# Side-chain swaps in a minibinder against a DUF3842 family protein

The starting design was a 67-residue minibinder that sat against a DUF3842 family protein from Eubacteriales, pairing one strand with a target strand and resting a helix on a target helix. All structures and binding outcomes here were predicted by computation, and none was measured.

Target: MSKKLICVIDGQGGGIGSRLLGVMPPEIKEQHEVIAVGTNVNATSSMLRAGARKGATGDNALIYNCERADFILGPIGMIVGNGLMGEVSYTVASHISGSRAQKILIPSNSCHVVMAGVEQKPMEAYIQDAISILRKALDSTNE

Starting design: SLDPDGRIPVNVRVEAFGPDGELLRSLEVLNVVESEEEAAAERERSLEFAASVLREMGFEPTRVTAN

The predicted pose of the binder on its target:
Amino acid sequence: MSKKLICVIDGQGGGIGSRLLGVMPPEIKEQHEVIAVGTNVNATSSMLRAGARKGATGDNALIYNCERADFILGPIGMIVGNGLMGEVSYTVASHISGSRAQKILIPSNSCHVVMAGVEQKPMEAYIQDAISILRKALDSTNE
Amino acid sequence: SLDPDGRIPVNVRVEAFGPDGELLRSLEVLNVVESEEEAAAERERSLEFAASVLREMGFEPTRVTAN
């Protein structure tokens, strides 16, 4: 029953991060540390309103928390240099992608990334898939 | 590599309590700065930000804890 650090990261208006937090089961937030980290205050505010109880903003916060995280959830553009219309610096992207955390990422049209073999789905279906992956990963880390 | 000496976490928690002393809502804002001067300014910004978000959610902050 090891407590994990789960970072939900986002930029722009925080839409994907907020949907992830809104779907996330309350027991995950009770059993683990969940922190919402935005590239900007609007993203962080949106995620706090959507159910995150802990938030942080900015490049230093992204680097600090993602280096410590066990799981990182958010749009795939967060690991792409100049992702999210340039909001994601090369430095931030490299630290997030280089983290030892398991990255559970949502496909997004704003980052010029297409993954072969990935089924086209409504955004909400991707959100549900990501939370299902997280739940399964948290259950398996109890060995 | 992680370097906690090069970055200073600043943590502010704002809480709203009801008339019977029950906790209604809590928000915590954590940001990272690179100097003690920045930490003081960040503490003030984080308090104002967290309180603003709590009020938007319909709760009046009644207690603040900061590091």
């Amino acid at each position: 029953m090891s407590k994990k650090l789960i970072c939900v990261i986002d930029g722009q208006g925080g839409g994907i991060g907020s949907r992830l937090l809104g779907v996330m089961p309350p027991e995950i937030k009770e059993q683990h540390e969940v922190i919402a980290v935005g590239t900007n205050v609007n993203a962080t505010s949106s995620m706090l309103r959507a159910g995150a109880r802990k938030g942080a903003t900015g490049d230093n916060a992204l680097i600090y928390n993602c280096e410590r995280a066990d799981f990182i959830l958010g749009p795939i553009g967060m690991i792409v240099g100049n992702g999210l219309m340039g909001e994601v610096s090369y430095t931030v992207a490299s630290h997030i992608s280089g983290s030892r955390a398991q990255k559970i990422l949502i496909p997004s049209n704003s980052c010029h990334v297409v993954m072969a073999g990935v089924e086209q789905k409504p955004m909400e279906a991707y959100i549900q898939d990501a939370i299902s992956i997280l739940r399964k990963a948290l259950d398996s880390t109890n060995e | 590599s992680l370097d906690p000496d090069g970055r200073i976490p600043v943590n502010v928690r704002v809480e709203a309590f009801g008339p019977d002393g029950e906790l209604l809502r809590s928000l915590e804002v954590l940001n990272v700065v690179e100097s003690e001067e920045e930490a003081a300014a960040e503490r003030e910004r984080s308090l104002e930000f967290a309180a603003s978000v709590l009020r938007e959610m319909g709760f009046e902050p009644t207690r603040v804890t900061a590091n």

Along the binder's second strand, Glu28, Leu30 and Asn31 hydrogen-bonded to the target backbone at Arg53, Gly55 and Thr57. On one side, the binder's helix laid Phe49 and Val53 against target Leu48 and its neighbours. On the other, binder Pro9 and Val32 met target Tyr64. Two salt bridges joined binder Arg7 to target Glu67 and binder Glu56 to target Arg49.

## Valine in place of Glu28, proline in place of Phe49

Binder Glu28 had paired its backbone with target Arg53 and Gly55 and leaned on Lys54, while Phe49 covered target Thr44, Ser45 and Leu48. The mutant was a far poorer predicted binder than the start, with no reliable placement on the target. Proline removes the aromatic ring and tends to break helices, making it a plausible culprit, though valine may have contributed.

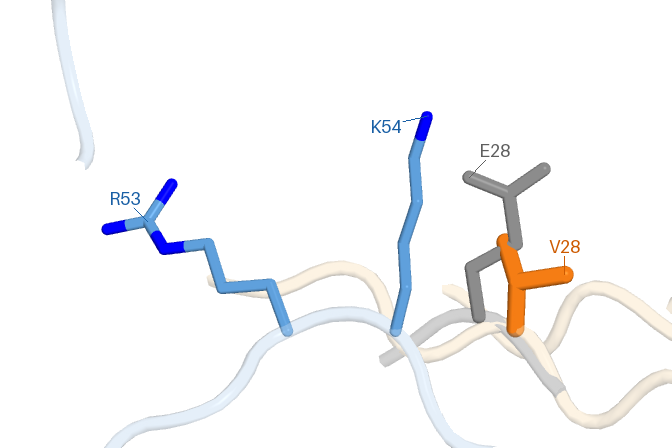
Valine in place of Glu28 near target Arg53 and Lys54, with the old side chain gray, the new one orange and target residues blue. The close-ups each come from a single predicted structure, whose polar contacts are dashed; the discussion ignores those that don't recur across predictions.

## Glutamine in place of Arg7, tyrosine in place of Glu56

These two binder residues had formed the salt bridges to target Glu67 and Arg49, respectively. Swapping both was predicted to be damaging, and the binder's position became uncertain. Neutral side chains cannot make ion pairs, which probably mattered, but the two losses could not be weighed separately.

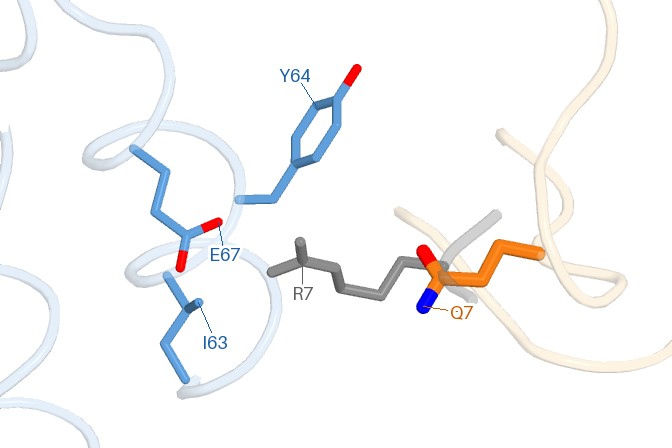
Glutamine in place of Arg7, with target Ile63, Tyr64 and Glu67.

## Tyrosine in place of Val53, aspartate in place of Met57

On the binder's helix, Val53 had nestled against target Ser45 and Leu48, and Met57 lay along target Arg49. Much weaker binding was expected of this mutant, for which no convincing complex emerged. Tyrosine may have been too large for the valine's space, and aspartate, despite complementing arginine's charge, lacks methionine's reach and nonpolar surface.

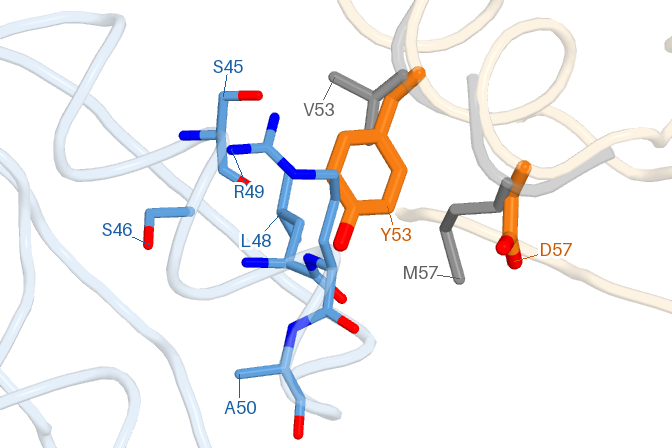
Tyrosine in place of Val53 and aspartate in place of Met57, overlaid on the earlier pose near target Ser45, Leu48 and Arg49.

## Glutamates in place of Asn31 and Phe49

Binder Asn31 had hydrogen-bonded to the backbone of target Thr57, and Phe49 supplied the ring over the target helix. The pair was expected to hurt binding, and no arrangement was well supported. A carboxylate beside target Leu48 would be costly to bury, and glutamate's side chain cannot donate a hydrogen bond as asparagine's can.

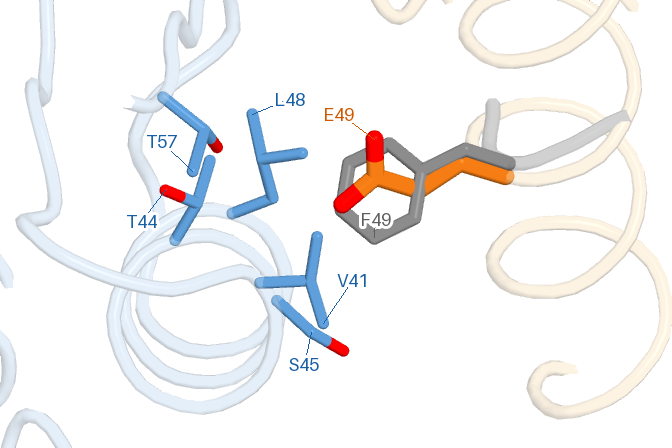
Glutamate in place of Phe49, overlaid on the earlier pose with target Val41, Thr44, Ser45, Leu48 and Thr57.

## Tryptophan in place of Glu28

Here only binder Glu28 changed, the residue that paired with the target strand and rested on its Lys54. The result was a poorer predicted binder that lacked a well-defined position. Tryptophan could in principle keep the backbone bonds, so its rigid bulk, or the lost negative charge near target Arg53 and Lys54, seemed the likelier problem.

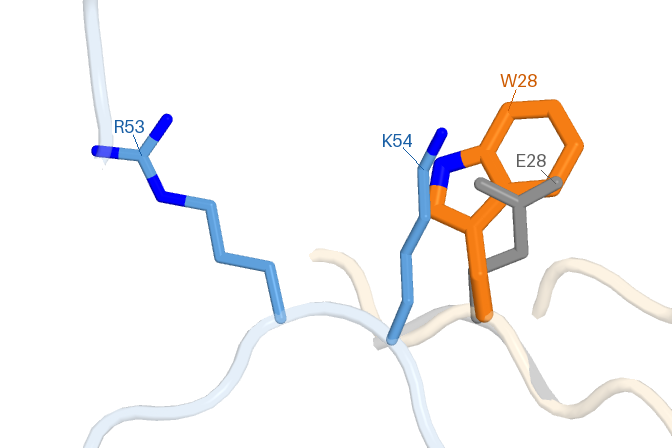
Tryptophan in place of Glu28 beside target Arg53 and Lys54.

## Leucine in place of Pro9

Pro9, in the binder's first strand, had pressed against target Tyr64. This swap was predicted to be strongly advantageous, and the mutant replaced the start as the running best. Leucine touched the same tyrosine, so no new partner explained the gain. It may have fitted the ring better, or steadied the strand by restoring the backbone NH that proline lacks.

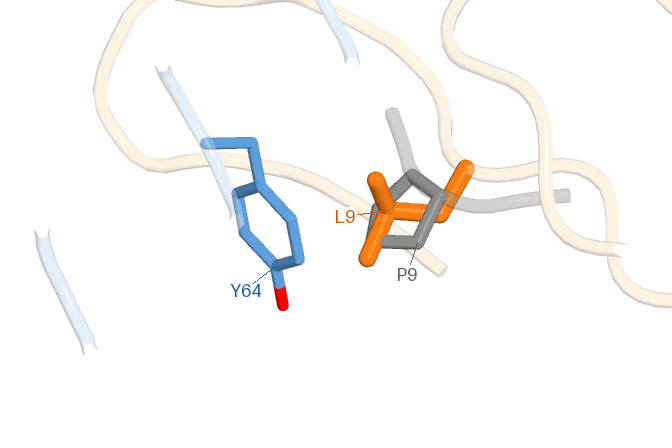
Leucine in place of Pro9 against target Tyr64.

## Glutamate in place of Val29, phenylalanine in place of Leu30

In the running best, binder Val29 only grazed target Leu48 and Gly55, while Leu30 shared a backbone hydrogen bond with Gly55. The mutant was expected to be a far weaker binder, and could not be placed with confidence. A charge near the target's leucine or a bulky ring where the strands met could each have upset the pairing.

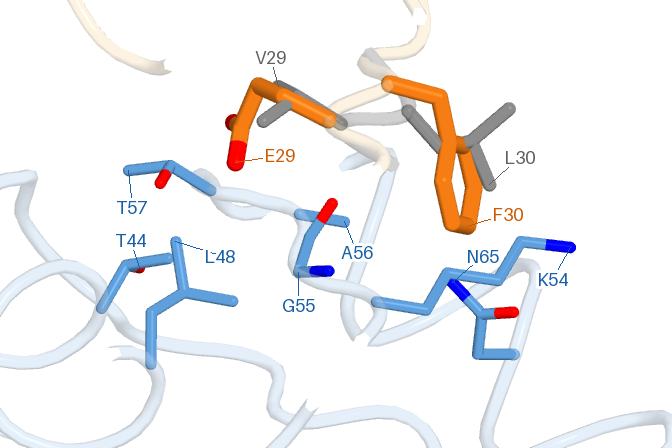
Glutamate in place of Val29 and phenylalanine in place of Leu30, with target residues including Leu48, Lys54, Gly55 and Thr57.

## Glutamate in place of Leu27, lysine in place of Asn31

Binder Leu27 had lightly brushed target Leu48, Ala52 and Arg53, and Asn31 by now made only faint contact with target Thr57. Together the swaps were predicted to be severely damaging, leaving no dependable model of the complex. Such light contacts hardly explained the loss, although both new charges may have been awkward to shield from water.

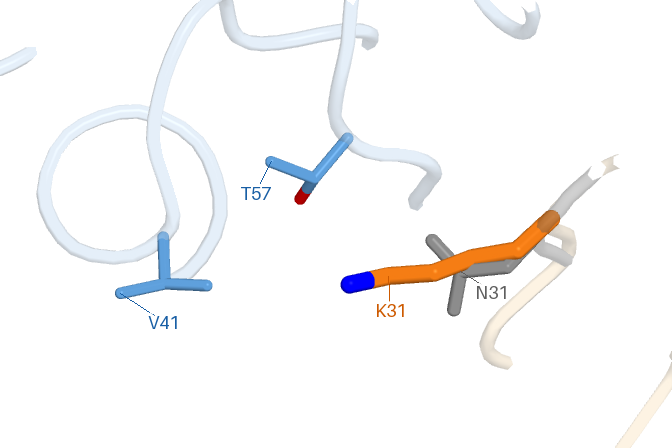
Lysine in place of Asn31, overlaid on the earlier pose with target Val41 and Thr57.

## Threonine in place of Ser35

Ser35 lay in a binder loop without lasting contact with the target. The swap was predicted to be tolerated, about level with the running best, and was not kept. Threonine also stayed clear, so its extra methyl group presumably had little to act on.

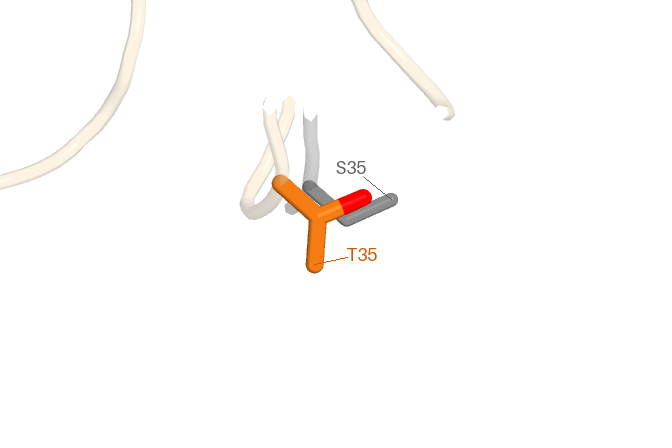
Threonine in place of Ser35, with no target residue near enough to show.

## Isoleucine in place of Ala66

Ala66, in the binder's third strand, likewise had no consistent target partner. Predicted binding hardly moved, and alanine stayed. Isoleucine suits strands, but it too remained away from the interface.

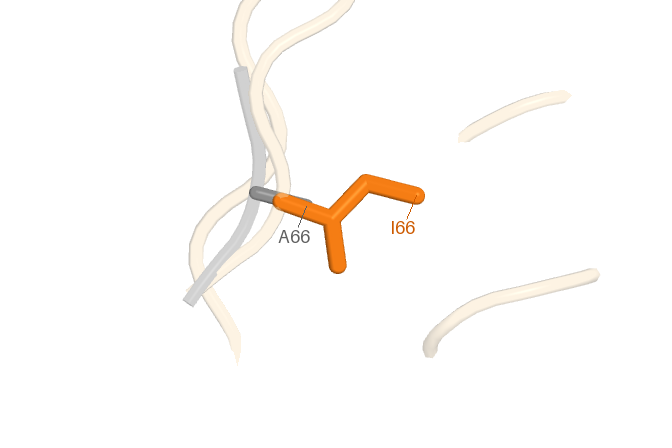
Isoleucine in place of Ala66, with no target residue close by.

## Threonine in place of Glu28

Binder Glu28 still bonded through its backbone to target Arg53 and Gly55 and lay against Lys54. The mutant was expected to be a weaker binder than the running best. Threonine preserved all these contacts, so they did not account for the drop. As with tryptophan, the loss of a flexible, charged side chain may have mattered.

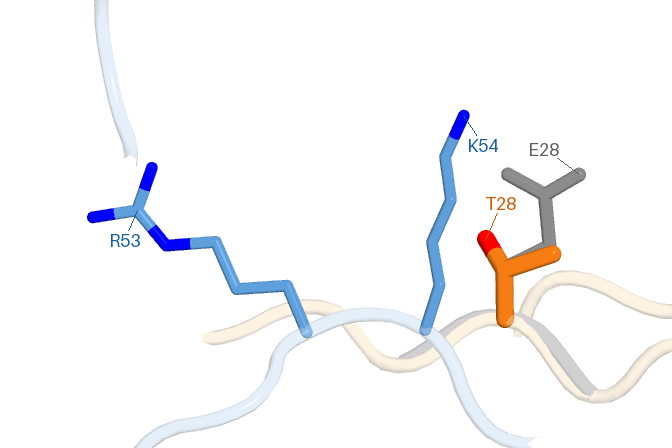
Threonine in place of Glu28 beside target Arg53 and Lys54.

## Lysine in place of Glu28, valine in place of Leu30

Both binder residues had hydrogen-bonded to the backbone of target Gly55, with Glu28 also meeting Arg53 and Lys54. The combination was predicted to be tolerated, with no clear gain, and was not carried forward.

The backbone bonds survived. Both new side chains touched target Lys54, though Lys28 brought a like charge close to it, and binder Asp3 gained contact with target Tyr64. Perhaps a long, flexible side chain mattered more at position 28 than the sign of its charge, or perhaps valine offset a penalty from lysine.

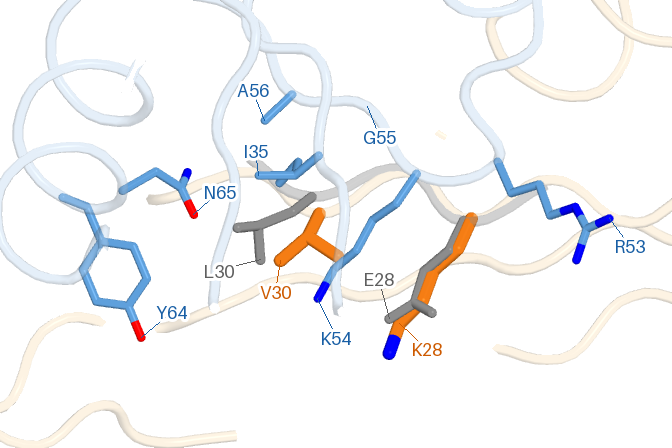
Lysine in place of Glu28 and valine in place of Leu30, with target residues including Arg53, Lys54, Gly55 and Tyr64.

## Serine in place of Arg7, glutamate in place of Phe49

In the running best, binder Arg7 merely skimmed target Asn60 and Ile63, whereas Phe49 spread across target Val41, Thr44, Ser45 and Leu48. This was a much poorer predicted binder, with no settled position. Trading that broad ring contact for a charge was probably the greater cost, although Phe49 was never changed alone.

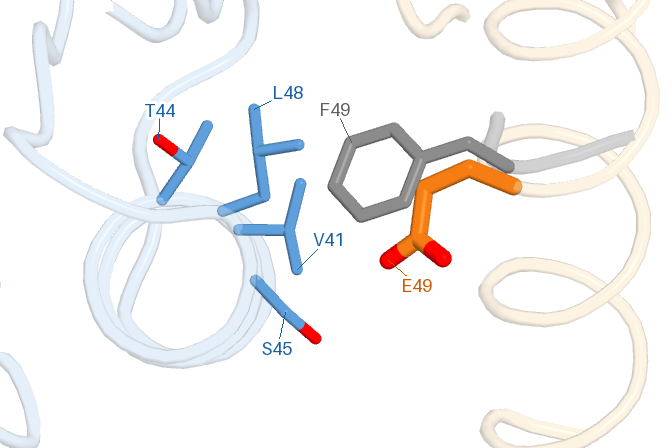
Glutamate in place of Phe49, overlaid on the earlier pose with target Val41, Thr44, Ser45 and Leu48.

## Threonine in place of Ser26, phenylalanine in place of Asn31

Binder Ser26 had only just reached target Arg53, and Asn31 only just reached target Thr57. The swaps were expected to hurt binding badly, and the modelled placement was unreliable. The old contacts offered little explanation. Serine to threonine is a modest change, so suspicion fell on position 31, where glutamate and lysine had also appeared in poorer mutants.

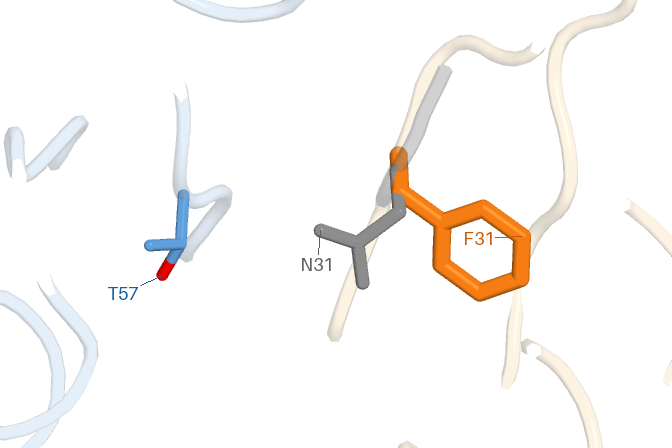
Phenylalanine in place of Asn31 near target Thr57.

## Valine in place of Phe17, alanine in place of Leu30

Phe17, in the binder's first strand, had no persistent target contact, and Leu30 held its backbone bond to target Gly55. The mutant was expected to be a far stronger binder and became the running best, carrying both swaps alongside Leu9.

Val17 stayed off the target and Ala30 kept the backbone bond. Elsewhere, binder Leu27 gained contact with target Leu48, Val32 with target Ala61, and Glu34 hydrogen-bonded to target Asn60. A smaller side chain at position 30 may have let the binder seat more closely, but valine could also have adjusted the fold, so neither swap could take sole credit.

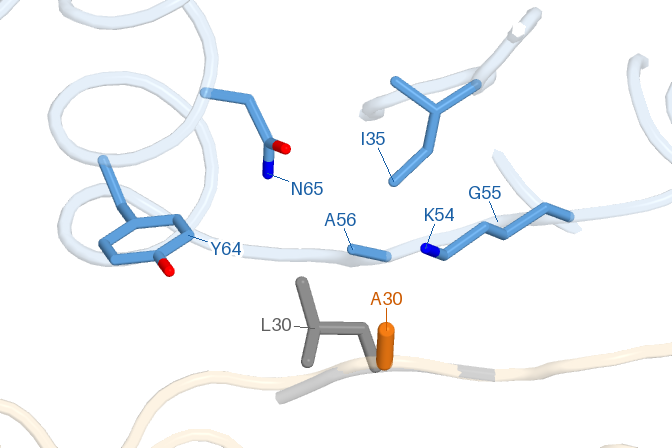
Alanine in place of Leu30, with target residues including Ile35, Lys54, Gly55 and Tyr64.

## Glutamate in place of Arg7, threonine in place of Ala50

In the new running best, binder Arg7 lay on target Tyr64 and formed a salt bridge with Glu67, while binder Ala50 had no regular target contact. Predicted binding fell steeply, and no credible complex was found. Glutamate probably turned attraction to target Glu67 into repulsion, especially with binder Asp5 already near it. Threonine, a weaker helix former than alanine, may have added to the cost.

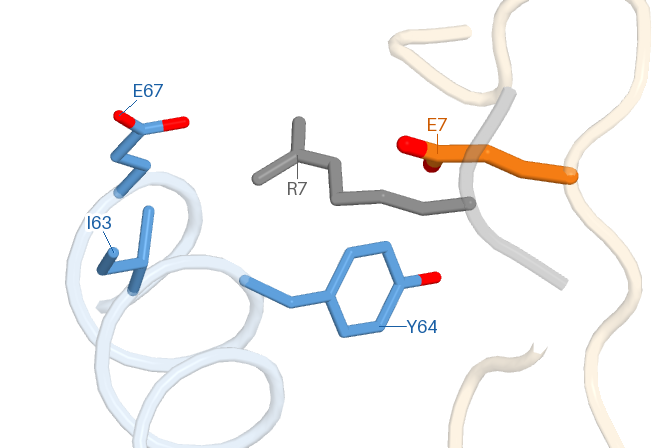
Glutamate in place of Arg7, with target Ile63, Tyr64 and Glu67.

## The best design and what the target wants

The best design carried leucine in place of Pro9, valine in place of Phe17 and alanine in place of Leu30. It was a far better predicted binder than the start, with a confidently modelled interface.

Final design: SLDPDGRILVNVRVEAVGPDGELLRSLEVANVVESEEEAAAERERSLEFAASVLREMGFEPTRVTAN

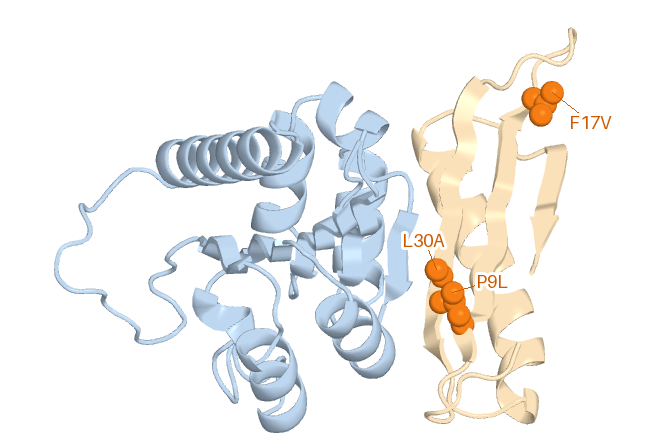
The whole final complex, with the target pale blue, the binder pale orange and the side chains that differ from the start as orange spheres.

The predictions favored a binder strand paired with the target backbone from Arg53 to Thr57. Along it, they preferred glutamate at binder position 28 to threonine or tryptophan, alanine at 30 (seen only with Val17), and asparagine at 31. Leucine at binder position 9 was the one isolated gain, although it was no longer a prominent contact in the final complex.

Beside the strand, the favored design covered target Leu48 and its surroundings with nonpolar Leu27, Phe49 and Val53, and set Val32 against target Ala61 and Tyr64, with Glu34 bonding to target Asn60. Its Arg7 answered target Glu67, and its Glu56 and Met57 met target Arg49. Although much of the evidence came from paired swaps, the predictions argued against charges on the nonpolar patch, proline in the binder's helix, aromatic bulk at positions 28, 30, 31 and 53, and loss or reversal of the salt bridges.